# Nanobody variants against a Streptomyces PqqD family protein

Target, a PqqD family protein from Streptomyces: MSGTQQNVHTSVPTRRLDARVRNVRGQMMVAGPTQAFELSETAAFIWKQIDGSNTVAQIGRLLASEYEVDEQTAVEDTAEVIAELAASSVITLA

Starting nanobody (numbered sequentially along the chain): DVQLVESGGGLVQAGGSLRVSCAASGRTFSRYSMGWFRQAPGKEREFVAAISRSGGIMYYADSVKGRFTISRDSAKNTVYLQMNSLKPEDTAVYYCAAGRRGLSGNPGIEEYYDYWGQGTQVTVSS

All structures and binding effects described here were computed, and none was measured experimentally.

## Trial 1. Ser52→Lys/Arg53→Tyr/Ser104→Ala

This variant was predicted to bind far less well than the template (the best design so far, here the starting nanobody). In CDR2, Ser52 had hydrogen-bonded to target Glu84 and Arg53 had formed a salt bridge with target Glu80, while Ser104 in CDR3 only grazed the target. No reliable pose emerged, possibly because both partners of these helix glutamates were replaced.

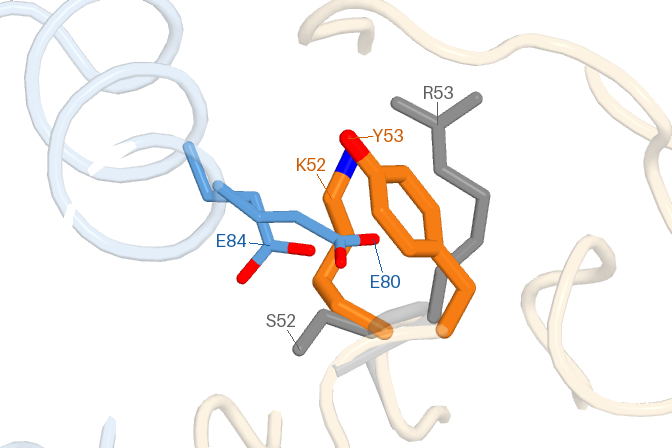
Ser52→Lys/Arg53→Tyr on the template's pose near target Glu80 and Glu84, with old side chains gray, new ones orange and target residues blue. Dashes in these pictures mark polar contacts in a single prediction; the text counts only contacts that most of the models share.

## Trial 2. Ile57→Arg/Tyr59→Lys

Predicted affinity came out far behind the template's. Ile57 had packed against target Phe37, Glu84 and Leu85; Tyr59 had lain against target Gln35 and Phe37 and hydrogen-bonded to Ser88. The variant could not be placed with confidence, and charged side chains probably suited this partly hydrophobic patch poorly.

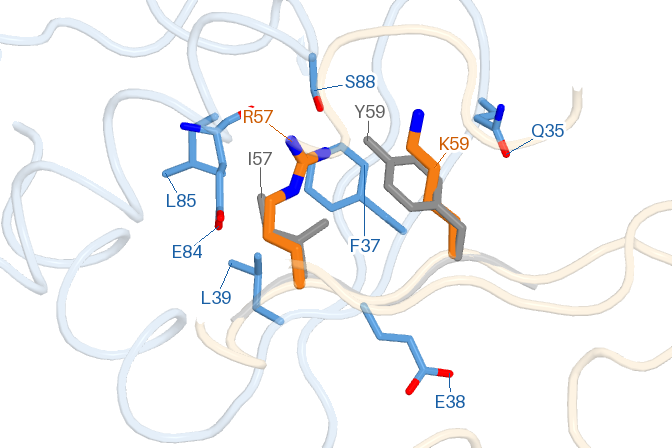
Ile57→Arg/Tyr59→Lys on the template's pose near target Phe37, Leu85 and Ser88.

## Trial 3. Arg53→Lys/Gly56→Pro/Asn106→Glu

Under these changes, the modelled interaction was strongly disfavoured, and the pose was uncertain. Lysine kept the charge of Arg53, and Asn106 had made no stable contact. Gly56, however, had formed a backbone hydrogen bond with target Ser40, which proline, lacking an amide hydrogen and restricting the backbone, may have prevented.

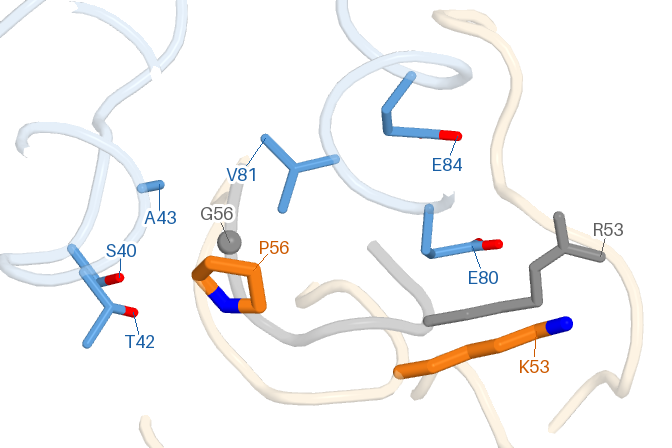
Arg53→Lys/Gly56→Pro near target Ser40, Glu80 and Glu84.

## Trial 4. Gly56→Lys/Tyr59→Trp/Gly105→Ala

With these changes, predicted binding went down. Lys56 kept the backbone bond to target Ser40 and added packing against Ser40 and Val81, and Ala105 kept the backbone bond to target Thr34. Trp59 still touched target Phe37 but lost Gln35 and the hydrogen bond to Ser88, and the Arg53 salt bridge disappeared. The lost polar contacts may have outweighed the added packing.

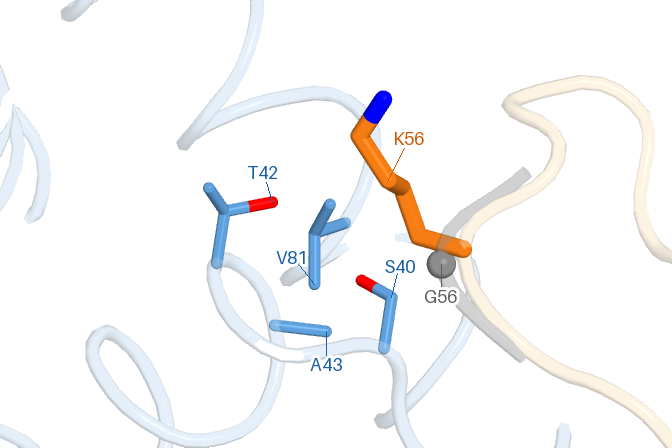
Gly56→Lys near target Ser40 and Val81.

## Trial 5. Ser54→Tyr/Met58→His/Gly105→His

This binder greatly underperformed the template in predicted binding. Ser54 had packed against target Glu80 and bonded to Glu84 through both backbone and side chain. The backbones of Met58 and Gly105 had bonded to target Glu38 and Thr34, respectively. No dependable pose was found; rings replacing the small serine and glycine may have crowded the interface.

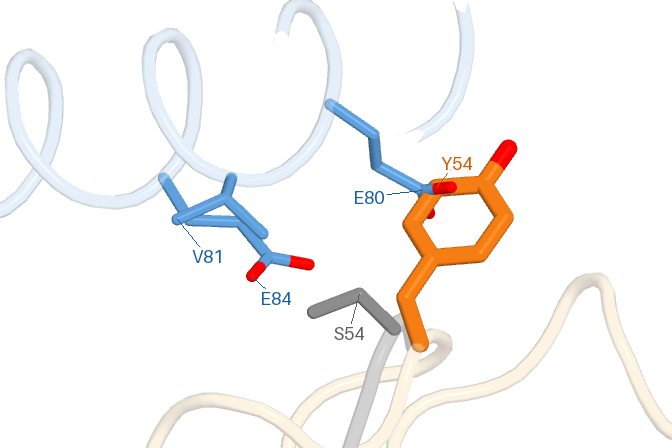
Ser54→Tyr on the template's pose near target Glu80, Val81 and Glu84.

## Trial 6. Arg53→Ser/Pro107→Ile

Set against the template, computed affinity was much lower, and the binding mode was unresolved. Serine could not replace the salt bridge from Arg53 to target Glu80. Isoleucine removed the proline ring that had rested on target Gln35 and perhaps stiffened CDR3. Either loss could have been responsible.

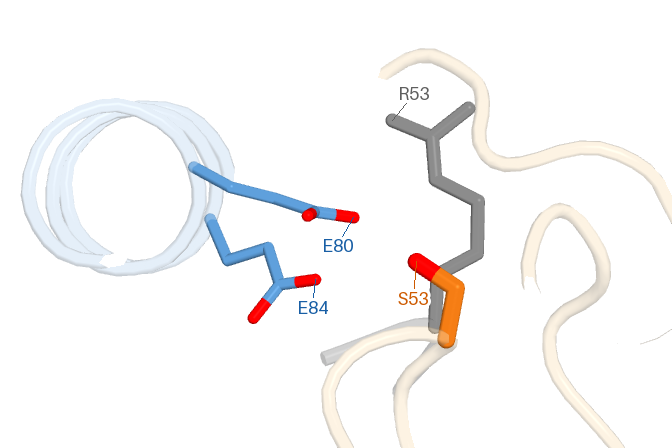
Arg53→Ser on the template's pose near target Glu80 and Glu84.

## Trial 7. Ser52→Ala/Ser54→Asn/Pro107→Ala

Interaction with the target was predicted to be disfavoured. Neither alanine made a lasting contact, and Asn54 only packed against target Glu80, so both serine positions lost their hydrogen bonds to target Glu84. The bonds from Tyr59 and Gly105 also disappeared. New packing by Ile57 on target Leu39 and Ser104 on target Ala87 apparently did not compensate.

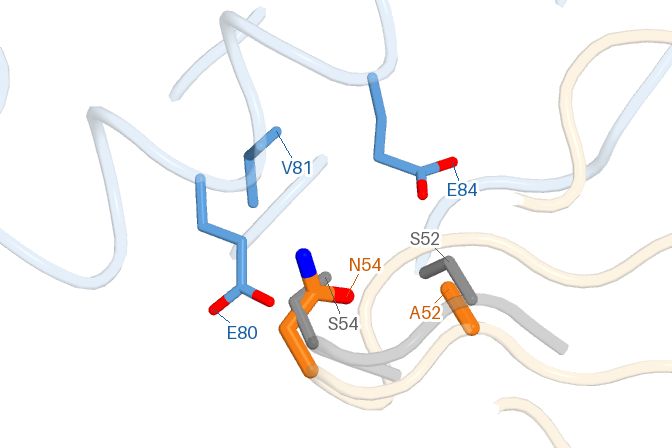
Ser52→Ala/Ser54→Asn near target Glu80 and Glu84.

## Trial 8. Gly55→Tyr/Ile57→Lys/Gly105→Ile

These changes sent predicted binding sharply down and left no credible pose. Gly55 had only brushed target Ser40, and Gly105 had bonded to target Thr34. Bulk at these glycines may have distorted the loops, while Lys57 brought a charge to the position that had packed against target Phe37 and Leu85.

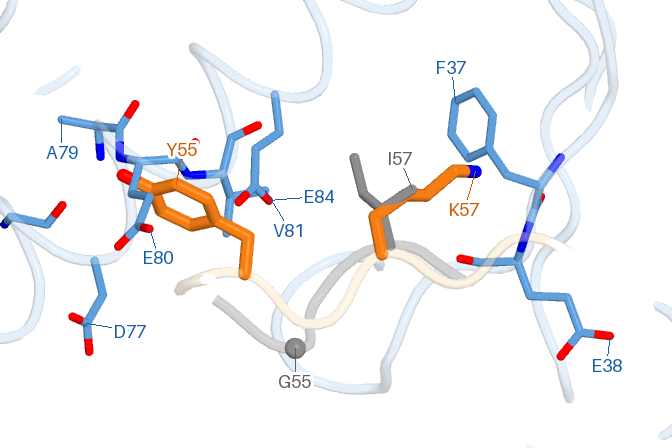
Gly55→Tyr/Ile57→Lys on the template's pose near target Phe37, Glu80 and Glu84.

## Trial 9. Gly56→Ala/Ile57→Thr/Ser104→Thr

In modelled binding, this variant fell far short of the template. Ala56 kept the bond to target Ser40 and reached Val81, and Thr104 packed against target Ala87. The smaller, more polar Thr57 retained target Phe37 but lost Glu84 and Leu85, and Ser52 stopped packing against Glu84. Poorer filling between the target's strand and helix was a plausible cause.

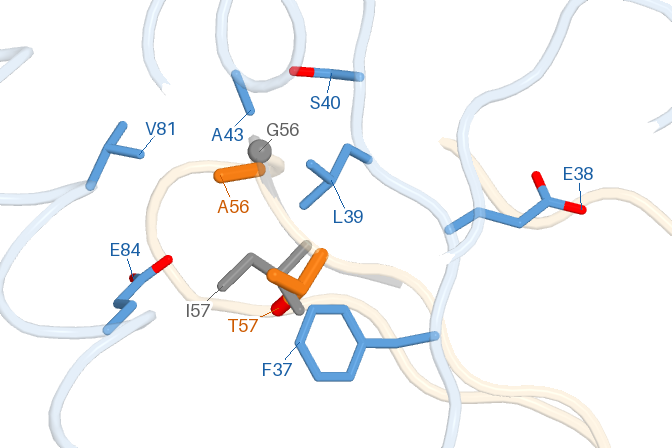
Gly56→Ala/Ile57→Thr near target Phe37, Ser40, Val81 and Glu84.

## Trial 10. Arg53→Leu/Ile57→Leu/Tyr59→Glu

The expected affinity trailed the template's by a wide margin, with no trustworthy pose. Leu53 could not form a salt bridge with target Glu80, and Glu59 replaced the ring beside target Phe37 with a negative charge, probably unwelcome on an already acidic face. The effect of the conservative Leu57 could not be separated from these.

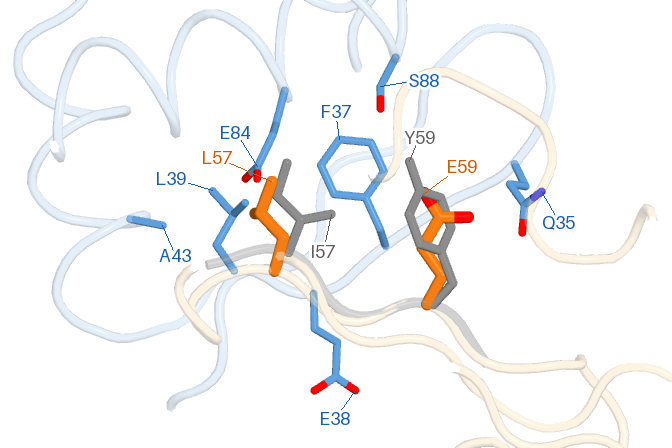
Ile57→Leu/Tyr59→Glu on the template's pose near target Phe37, Glu84 and Ser88.

## Trial 11. Gly102→Leu/Leu103→Asn

The computed interaction was favoured, and this variant became the template. Neither CDR3 position made a stable target contact before or after. Elsewhere, Ser104 gained a backbone bond to target Thr34 and packing against Ser88, and Met58 reached target Ser40, while Tyr59 and Gly105 lost their hydrogen bonds. The contacts did not clearly explain the gain, which may have reflected an altered loop conformation.

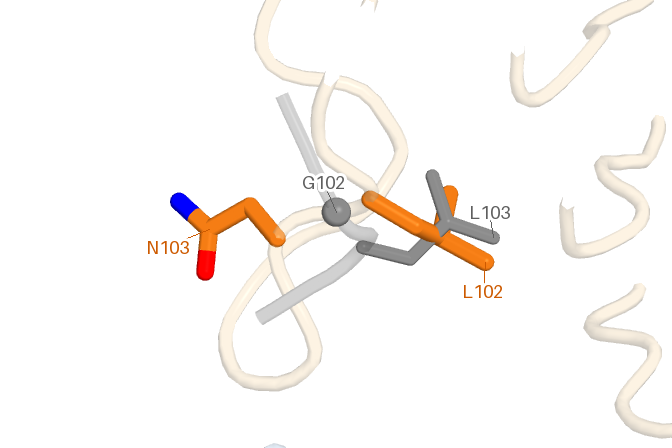
Gly102→Leu/Leu103→Asn, with the old binder laid onto the new pose and no target residue close enough to draw.

## Trial 12. Arg31→Lys/Asn103→Leu/Ser104→Asp

With these changes, predicted binding went up, and all were carried into the next template. Position 31, in CDR1, made no stable contact either way. The restored Leu103 formed a backbone bond to target Ser88, whereas Asp104 gave up the serine's contacts and only skimmed the surface. Leu102 now packed against target Ala87, and Tyr59 and Gly105 regained their bonds to target Ser88 and Thr34. CDR3 seemed better seated, although no single change could be credited.

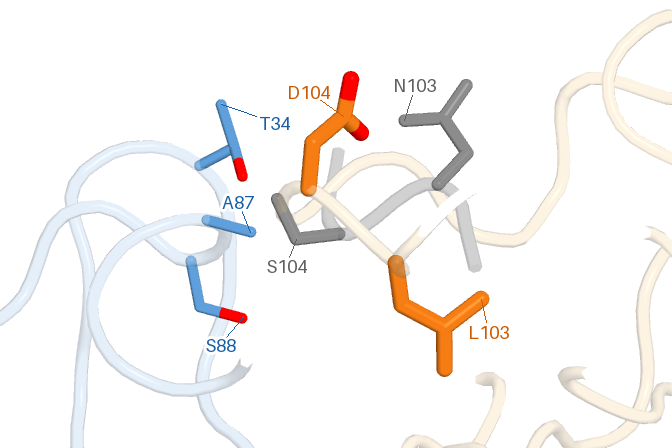
Asn103→Leu/Ser104→Asp near target Thr34, Ala87 and Ser88.

## Trial 13. Arg53→Glu/Met58→Asn/Asp104→Asn

This binder was predicted to perform far below the new template and had no well-defined pose. Arg53 had engaged target Glu80 through its charge and Glu84 through its backbone, so a glutamate there was probably repelled. Asn58 also replaced a side chain that had packed against target Glu38; Asp104 had little contact to lose.

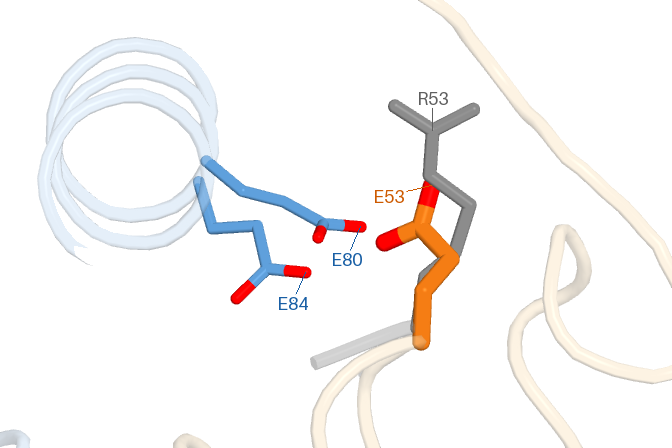
Arg53→Glu on the template's pose near target Glu80 and Glu84.

## Trial 14. Tyr59→Arg/Asp104→Leu

Modelled affinity came out well behind the template's, and the binder's placement was uncertain. Arg59 removed the aromatic ring that had packed against target Gln35 and Phe37, along with the hydroxyl bonded to Ser88. This seemed the likelier cause, although Leu104, replacing a residue with only marginal contacts, might have disturbed CDR3.

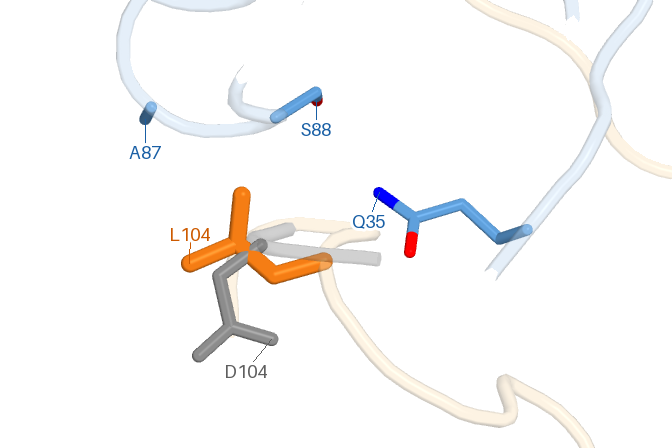
Asp104→Leu near target Gln35, Ala87 and Ser88.

## Trial 15. Gly56→Met/Leu102→Asn

Binding was strongly disfavoured in the prediction. Met56 kept the bond to target Ser40 and added packing against Thr42, Asp77 and Val81, while Asn102 still touched target Ala87. Ile57, Asp104 and Asn106 also gained packing, but Ser54 lost its contact with target Glu80 and Leu103 its bond to target Ser88. The contacts did not readily account for so large a drop.

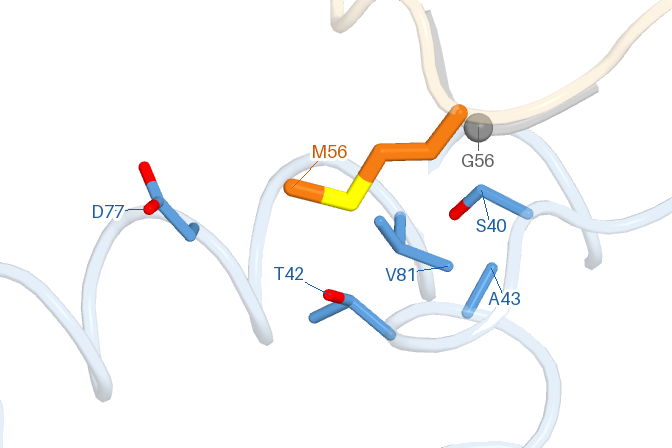
Gly56→Met near target Ser40, Thr42, Asp77 and Val81.

## Trial 16. Gly105→Asp/Pro107→Gly

These changes lowered predicted binding greatly. Gly105 had made backbone bonds to target Thr34 and Gln35; Asp105 kept the latter, and hydrogen-bonded to and packed against Thr34. Gly107 lost the proline's packing against target Gln35, and Leu103 lost its bond to target Ser88. A more flexible CDR3 may have cost more than the aspartate supplied.

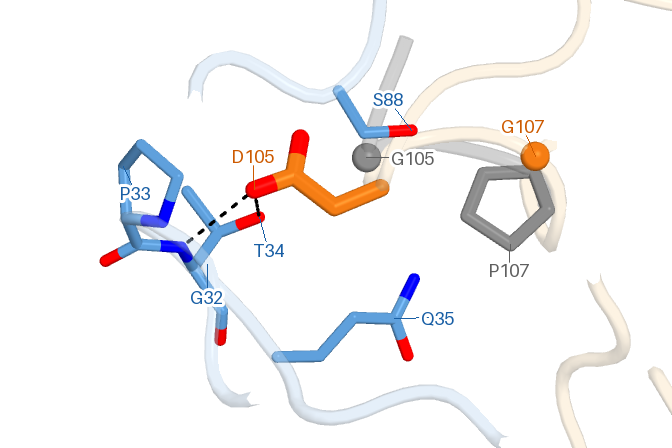
Gly105→Asp/Pro107→Gly near target Thr34, Gln35 and Ser88.

## The best design and the target's preferences

The best design, from trial 12, carried Arg31→Lys/Gly102→Leu/Ser104→Asp. It had a confidently modelled interface and was predicted to bind far better than the starting nanobody.

Its sequence: DVQLVESGGGLVQAGGSLRVSCAASGRTFSKYSMGWFRQAPGKEREFVAAISRSGGIMYYADSVKGRFTISRDSAKNTVYLQMNSLKPEDTAVYYCAAGRRLLDGNPGIEEYYDYWGQGTQVTVSS

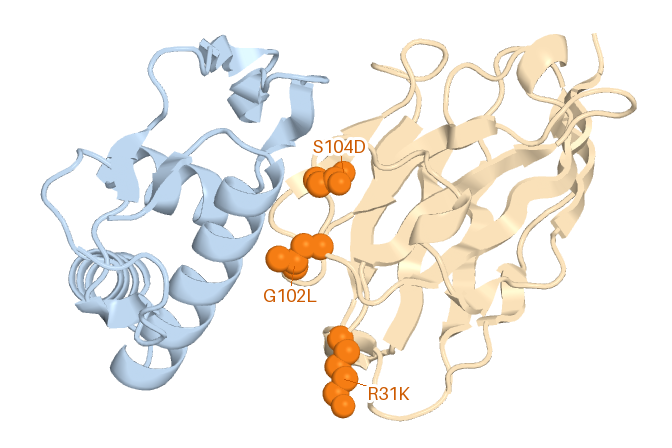
The final complex, with the target pale blue, the binder pale orange and side chains that differ from the start as orange spheres.

Because changes were always combined, preferences at individual positions remained inferences. The predictions favoured an intact CDR2, with small hydroxyl side chains at 52 and 54 for target Glu84 and arginine at 53 for target Glu80. They also favoured hydrophobic Ile57 against target Phe37 and Leu85, and Tyr59, whose ring met target Phe37 and whose hydroxyl reached Ser88. Gly56 and Met58 supplied backbone bonds to target Ser40 and Glu38, and framework Tyr60 packed against Glu38.

Both predicted gains involved CDR3 positions 102–104. The favoured loop placed Leu102 against target Ala87, the Leu103 backbone at target Ser88, and Gly105 and Pro107 along the target's Thr34–Gln35 loop. The predictions argued against charge at binder positions 57 or 59, loss of Arg53, and replacement of Gly56, Gly105 or Pro107, even where a larger side chain added contacts.